The starting design was a 119-residue nanobody (VHH) modelled against a DUF1236 domain-containing protein from Methylobacteriaceae, of which the sequence below may represent a single domain. All structures, and all gains, losses and neutral effects, were computational estimates rather than measurements.

Target: MGRLDTRQRTEFRSSITRLGVSPLRDVAFGLAVGTAIPRSVSLHRLPPAIVEIVPEYEGYDFILVRDDIVIIDPDTYEIVDVIPA

Starting design: QVQLQESGGGLVQAGGSLRLSCAASGSSVSDYTVGWYRQAPGKEREFVAAILANGGTNYRDSVKGRFTISRDNAKNTVYLQMNSLKPEDTAVYYCAARPLRRPGGGRYWGQGTQVTVSS

Structure prediction before any mutation:
């Protein structure tokens, strides 16, 4: 996860904030990479601008858990990365 | 880099069972999330089941309870046990491996194995 510099992280968060996605507050799952989340959780597509910043996120979705951006494989519902606040 | 080879496909009557194998070489299968996908003619490829590196499993709703994914680390192989097969399960089945710690980039894909379920 530590591959984003400060500028990239700011651009990433700005792009996500502009989407207006409602954060989840009370989740029953841990936020560790490799955790499978329930398939009942609604996923959001990463905007194209994010894939330009972090090409390795192409094809993944995300959720917000409080202020953390949680990157999800939409096929397996596995947490593949966490971008903390 | 991992190389994957599927086997175990074939023709089976509805209600029957098949076990697909995904044999890995070049890397340990336990370092990957391994999934099964399928593609019927004229349709987009769809997710079927996955086994995560930590051993957790996930299934497409339409196969849950009928299909079971498992891993044998000693044989470096992932299996898909398919029970109570239906004609709509007819497809080419592919296994795919994704490293847990490289979220971008591609999956490594096998060549596929045909499953045909007749009524």

Residues are numbered sequentially along each chain, not by an antibody scheme. The nanobody sat across an acidic strand-and-loop surface formed by target Asp73, Asp75, Thr76 and Glu78. From CDR3, Arg98 made salt bridges with target Asp73 and Glu78, and Arg107 with Asp73 and Asp75, while Leu100 and Pro103 rested against target Val33 and Val80, respectively. Thr33 of CDR1 and Leu52 of CDR2 met target Glu78, and Asn58 of CDR2 reached target Arg39. Binder Tyr37, Phe47 and Ala50 covered the target loop at Asp75 and Thr76.

The first mutant changed binder arginine 98 to asparagine, replacing the CDR3 side chain that bridged target Asp73 and Glu78. With this substitution, affinity for the target was predicted to decrease. No reliable pose emerged, but asparagine is short and neutral, and probably could not engage both carboxylates as arginine had.

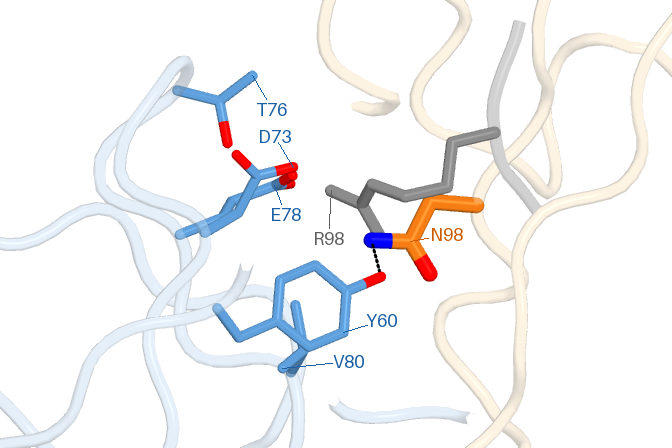
Arginine 98 to asparagine, with the old side chain in gray, the new one in orange, and target Tyr60, Asp73, Thr76, Glu78 and Val80 in blue. Throughout, dashed lines are the polar contacts of just the one model drawn; the discussion ignores those that don't recur across predictions.

Serine 28 to threonine altered a CDR1 residue that had no stable contact with the target. Computed binding was essentially unchanged relative to the starting design, which was retained. Threonine made no lasting contact either, so its extra methyl group presumably had little to act on.

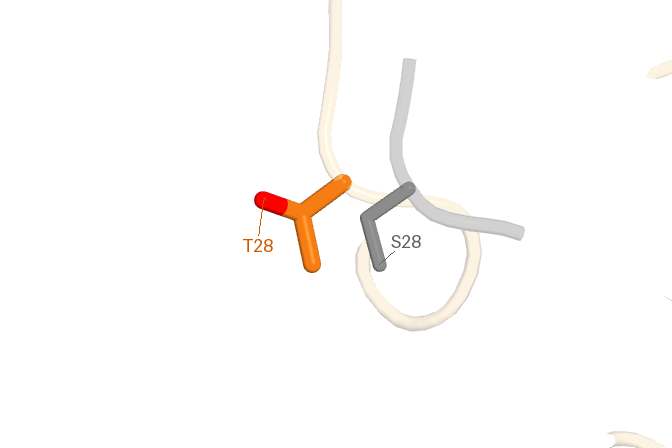
Serine 28 to threonine, with no target residue near enough to be drawn.

The next mutant combined threonine 33 to histidine in CDR1 with proline 103 to glutamine in CDR3. The threonine had hydrogen-bonded to target Glu78, while the proline lay against target Val80 and bonded to Tyr60 through its backbone. This binder was predicted to be far looser than the starting design. It could not be placed with confidence. A bulky ring beside Glu78 or a less constrained CDR3 could have been responsible, but the two were not separated.

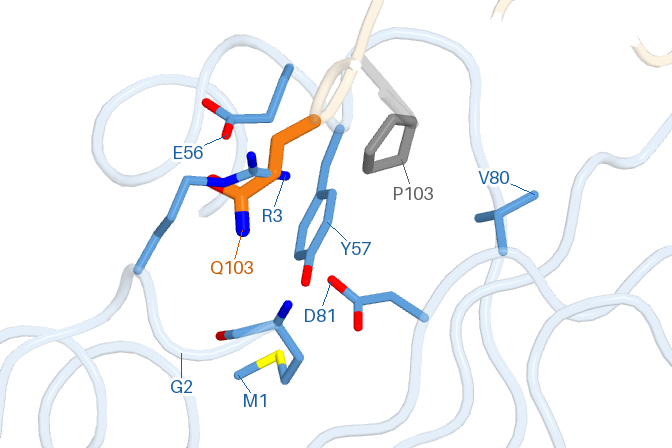
Proline 103 to glutamine, overlaid on the earlier pose near target Glu56, Tyr57, Val80 and Asp81.

Asparagine 54 to glutamate in CDR2 was tested with proline 103 to tryptophan and glycine 105 to lysine in CDR3. Alongside the proline's contacts with target Tyr60 and Val80, the asparagine had grazed target Gly34 and the glycine target Glu56. With these substitutions, affinity was expected to fall. No dependable pose was obtained, so crowding by the larger CDR3 side chains remained only one possible cause.

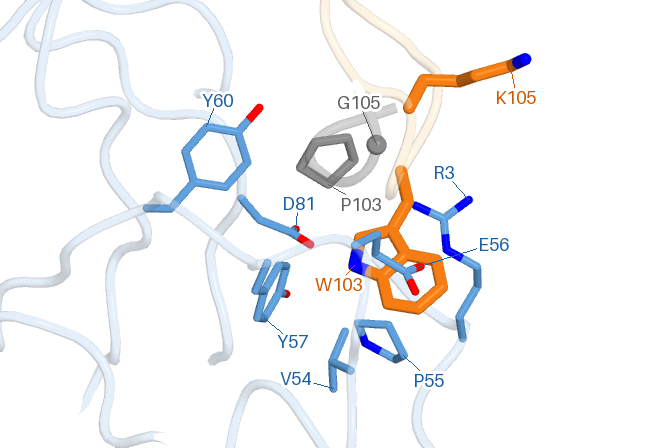
Proline 103 to tryptophan and glycine 105 to lysine, overlaid on the earlier pose near target Glu56, Tyr57, Tyr60 and Asp81.

Alanine 50 to asparagine replaced a CDR2 methyl group that sat against target Thr76. Modelled binding was greatly weakened relative to the starting design, and the position of the nanobody became uncertain. The space beside Thr76 may have been too tight for a larger amide, which would also need hydrogen-bond partners once buried.

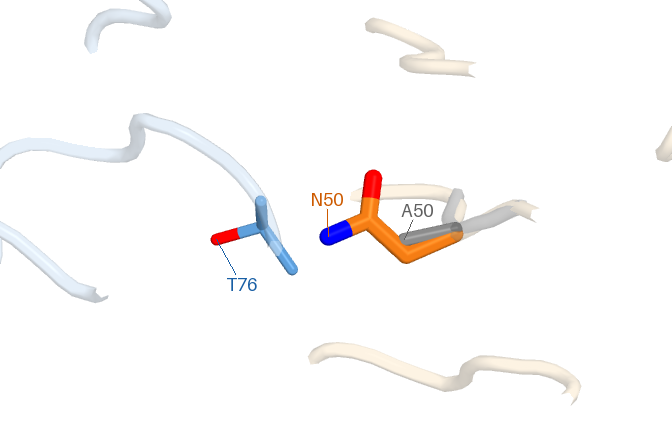
Alanine 50 to asparagine, overlaid on the earlier pose beside target Thr76.

Glycine 104 to asparagine added a side chain where CDR3 lightly brushed target Glu56 and Tyr57. The mutant was predicted to bind about on par with the starting design and was not carried forward. The asparagine only skimmed target Glu56, suggesting that this pose had room for it but offered no useful partner.

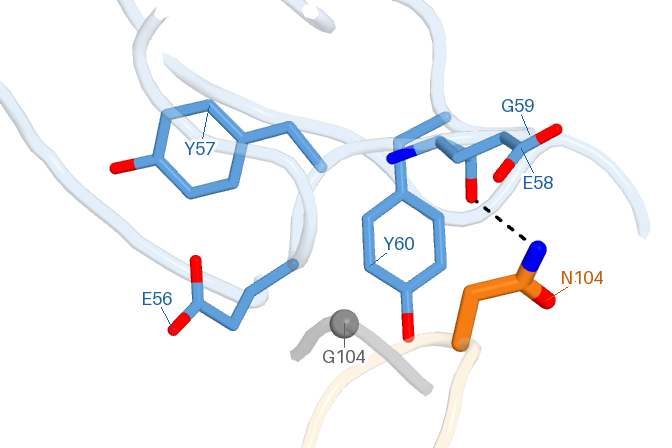
Glycine 104 to asparagine, with the target segment from Glu56 to Tyr60.

Glycine 56 to glutamate changed a binder CDR2 position that had no persistent target contact. With this substitution, affinity was predicted to increase, and the mutant became the best design so far. The glutamate hydrogen-bonded to the backbone of target Ala36, and binder Leu52 gained packing against target Thr35. The longer side chain probably helped by tying CDR2 to a loop that glycine could not reach.

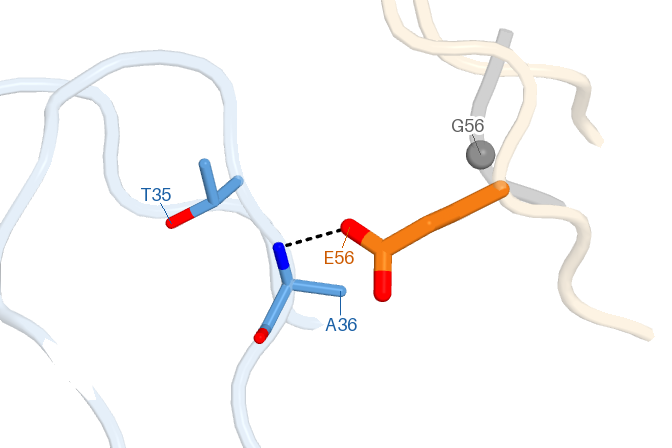
Glycine 56 to glutamate, with target Thr35 and Ala36.

On that background, leucine 52 to valine was paired with asparagine 54 to proline, both in CDR2. The leucine had lain against target Thr35, Ala36 and Glu78, and the asparagine had made glancing contact with Gly34 and Thr35. Computed binding improved relative to the best design so far, and both substitutions were kept. Val52 rested on target Thr76 and Glu78, Pro54 had no stable contact, and the nanobody shifted. Binder Arg98 gained a hydrogen bond to target Thr76 and packing against Asp73 and Val80, whereas binder Phe47 and Ala50 left Thr76 and binder Glu56 lost its bond to Ala36. The benefit may have come from fuller engagement of Arg98, although neither substitution could be credited alone.

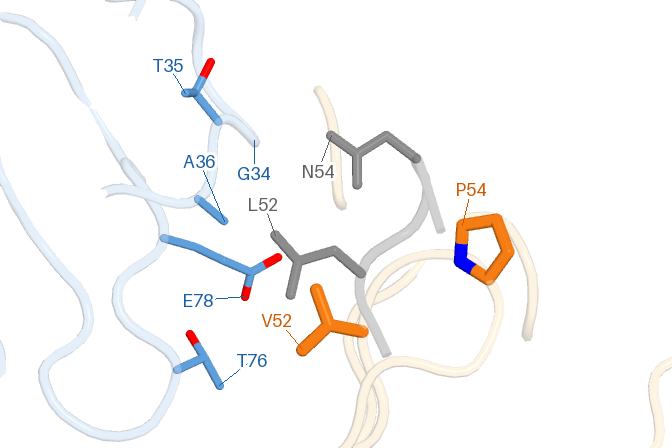
Leucine 52 to valine and asparagine 54 to proline, with target Gly34, Thr35, Ala36, Thr76 and Glu78.

Proline 103 to phenylalanine was made in this new design, where the CDR3 proline only lightly touched target Val33, Val80 and Asp81. The binder was predicted to be far looser than the best design so far, and no reliable pose was found. Such light contacts hardly explained the loss. Proline may instead have held the loop in shape, or the aromatic ring may not have fitted.

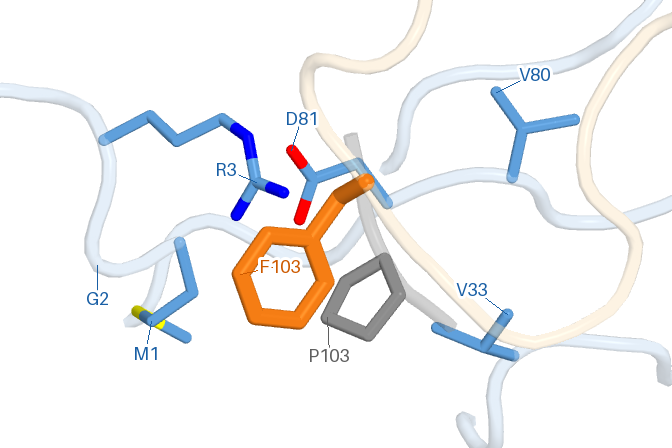
Proline 103 to phenylalanine, with target residues including Val33, Val80 and Asp81.

Asparagine 58 to leucine in CDR2 was combined with glycine 104 to isoleucine and glycine 105 to isoleucine in CDR3. The asparagine had hydrogen-bonded to target Arg39. In the shifted pose, the Gly104 backbone bonded to target Asp81 and the backbone of Val80, and the Gly105 backbone to target Tyr60. With these substitutions, affinity was expected to drop sharply. Leu58 lay against target Arg39 and Thr76, Ile104 against target Glu56, Tyr57 and Tyr60, and binder Arg98 also reached Tyr60, while Ile105 found no steady partner. The added packing apparently did not repay the lost hydrogen bonds, and branched side chains may have excluded backbone shapes open to glycine.

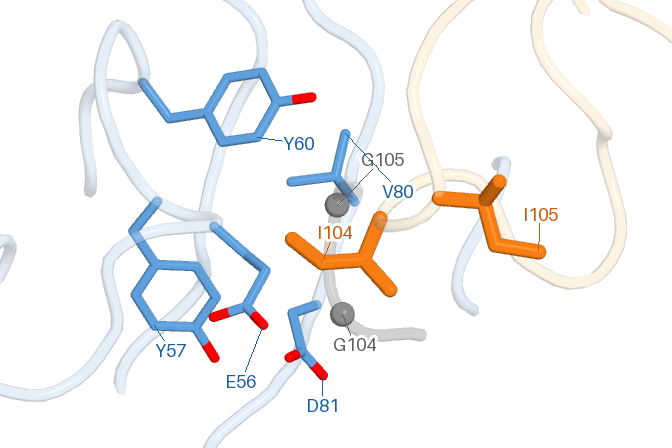
Glycines 104 and 105 to isoleucine, with target Glu56, Tyr57, Tyr60, Val80 and Asp81.

Another CDR3 mutant carried glycine 104 to glutamate and arginine 107 to phenylalanine. The glycine had bonded to target Val80 and Asp81, while the arginine by now lay against target Tyr60 and hydrogen-bonded to it and to the backbone of target Glu58. Modelled binding was much weaker than for the best design so far. The complex was not confidently placed, but a negative charge near Asp81 and the loss of the arginine's polar contacts were both plausible causes.

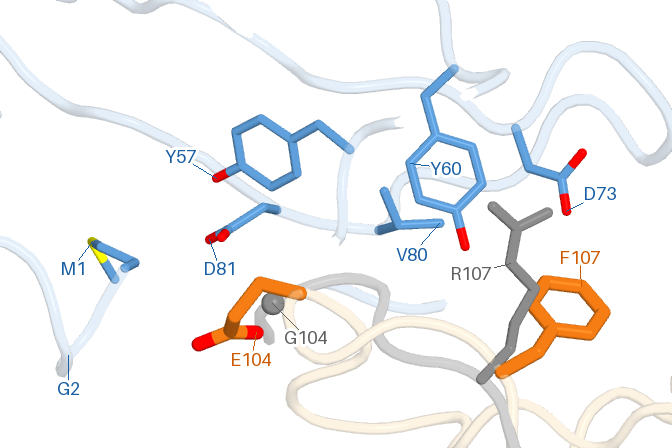
Glycine 104 to glutamate and arginine 107 to phenylalanine, overlaid on the earlier pose near target Tyr60, Asp73, Val80 and Asp81.

Asparagine 58 to glutamate, proline 103 to leucine and glycine 105 to glutamate were then made together. These binder residues had provided, respectively, the hydrogen bond to target Arg39, light contact around Val80 and the backbone bond to Tyr60. The mutant was predicted to bind far more loosely than the best design so far, and gave no trustworthy pose. Extra negative charge may have suited the acidic surface poorly, and replacing both proline and glycine could have reshaped CDR3.

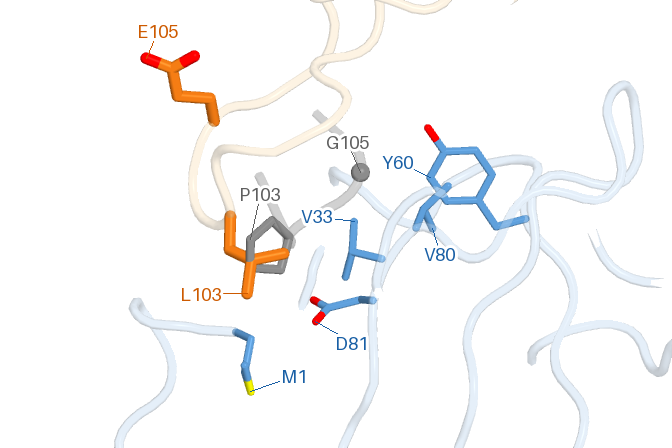
Proline 103 to leucine and glycine 105 to glutamate, overlaid on the earlier pose near target Val33, Tyr60, Val80 and Asp81.

Arginine 98 to leucine replaced the CDR3 residue that formed salt bridges with target Asp73 and Glu78, hydrogen-bonded to Thr76 and pressed against Asp73 and Val80. With this substitution alone, affinity was predicted to decrease greatly. No binding position was well defined. Leucine offers a nonpolar surface but no charge, so this result and the earlier asparagine mutant both pointed to a need for a long, positive side chain between the acids.

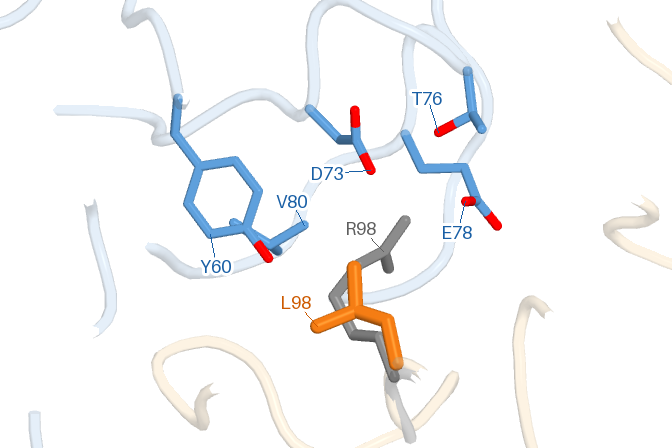
Arginine 98 to leucine, overlaid on the earlier pose among target Tyr60, Asp73, Thr76, Glu78 and Val80.

Arginine 98 to isoleucine, arginine 101 to tryptophan and arginine 107 to isoleucine were combined in CDR3. Arg98 had bridged the target acids, Arg101 had grazed target Val33, and Arg107 had engaged target Glu58 and Tyr60. Computed binding was greatly weakened relative to the best design so far, with no dependable pose. Losing Arg98 might have sufficed, although the wider removal of positive charge could also have contributed.

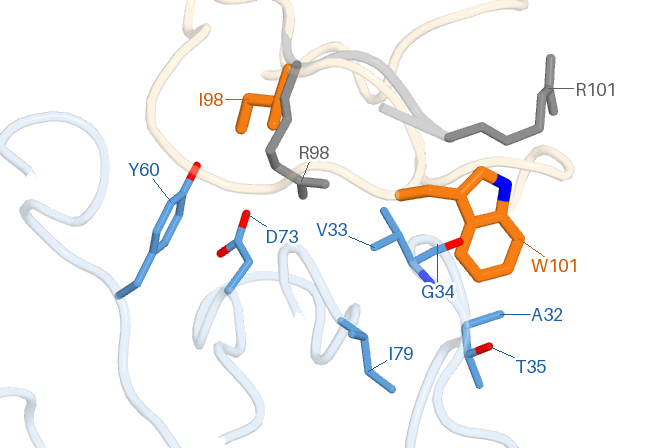
Arginine 98 to isoleucine and arginine 101 to tryptophan, overlaid on the earlier pose near target Val33, Gly34, Tyr60, Asp73 and Ile79.

Leucine 100 to alanine and arginine 101 to glycine shortened neighbouring CDR3 residues. Both had skimmed target Val33, and the leucine also Gly34 and Glu78. The binder was predicted to be looser than the best design so far. Ala100 made slight contact with target Glu78, the Gly101 backbone hydrogen-bonded to it, and the pose moved. Binder Thr33, Phe47 and Ala50 settled against target Thr76, while Val52 left it and Arg98 lost its Thr76 bond and Asp73 packing. A more flexible loop may have offset the new contacts.

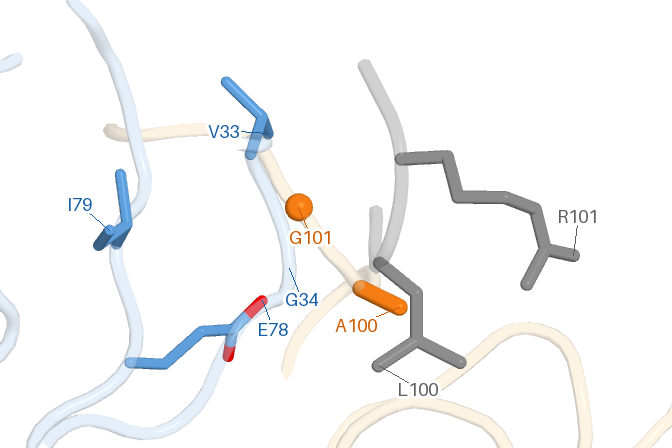
Leucine 100 to alanine and arginine 101 to glycine, with target Val33, Gly34, Glu78 and Ile79.

Leucine 100 to alanine was also tested with valine 52 to leucine in CDR2 and arginine 107 to lysine in CDR3. Leu100 had brushed target Val33, Gly34 and Glu78, Val52 had rested on Thr76 and Glu78, and Arg107 had bonded to Glu58 and Tyr60. With these substitutions, affinity was expected to increase, and all three were carried forward. The restored Leu52 covered the same target residues as valine, Ala100 grazed Val33 and Gly34, and Lys107 only just reached Tyr60. Binder Asn58 lost its bond to target Arg39, and Arg98 its Thr76 bond and Asp73 packing. These contacts did not explain the gain, but the result suggested that alanine at position 100 was acceptable in some settings.

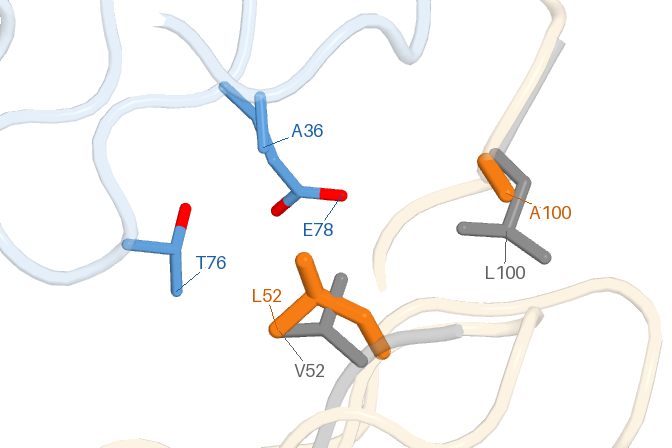
Valine 52 to leucine and leucine 100 to alanine, with target Ala36, Thr76 and Glu78.

Arginine 102 to lysine exchanged one positive side chain for another at a CDR3 position in marginal contact with target Val33 and Val80. Modelled binding was far weaker than for the best design so far. Lys102 held no stable contact and the nanobody shifted, bringing framework Tyr37 onto target Asp75 and Phe47 onto Thr76. Packing was lost between binder Thr33 and target Glu78, Leu52 and Thr76, and Arg98 and Val80. The arginine may therefore have supported the pose indirectly, in a way that charge alone could not.

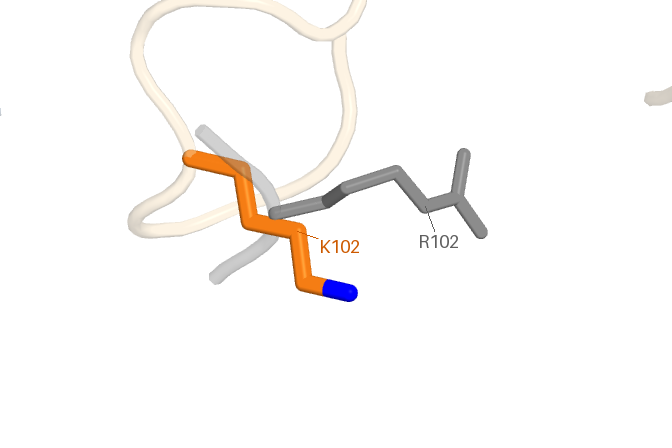
Arginine 102 to lysine, with the earlier binder overlaid on the new pose and no target residue near enough to be drawn.

The best design overall carried glycine 56 to glutamate, asparagine 54 to proline, leucine 100 to alanine and arginine 107 to lysine, with position 52 back at leucine. It was predicted to bind far better than the starting design, and its interface was modelled with confidence.

Final design: QVQLQESGGGLVQAGGSLRLSCAASGSSVSDYTVGWYRQAPGKEREFVAAILAPGETNYRDSVKGRFTISRDNAKNTVYLQMNSLKPEDTAVYYCAARPARRPGGGKYWGQGTQVTVSS

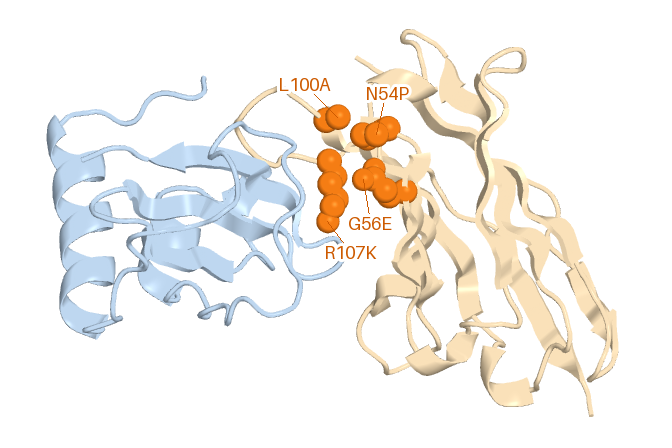
The whole final complex, with the target in pale blue, the binder in pale orange and the side chains that differ from the start as orange spheres.

Taken together, the predictions favored a binder with arginine at position 98, bridging target Asp73 and Glu78 and lying against Val80. Around it, the best design placed a small hydrogen-bonding side chain, Thr33, on target Glu78, an aliphatic Leu52 across Thr76 and Glu78, and an aromatic Phe47 against Asp75. In the final pose, glycines at binder positions 104 and 105 offered their backbones to target Val80, Asp81 and Tyr60. Arg102 and Pro103 were preferred in CDR3 despite their light contacts. Glutamate at binder position 56 helped when introduced, although its hydrogen bond did not persist, while Pro54, Ala100 and Lys107 were favored only as parts of combinations. The predictions argued against neutral replacements for Arg98, asparagine in place of the small Ala50, lysine at position 102, and combinations that put bulky or acidic side chains into positions 103 to 105.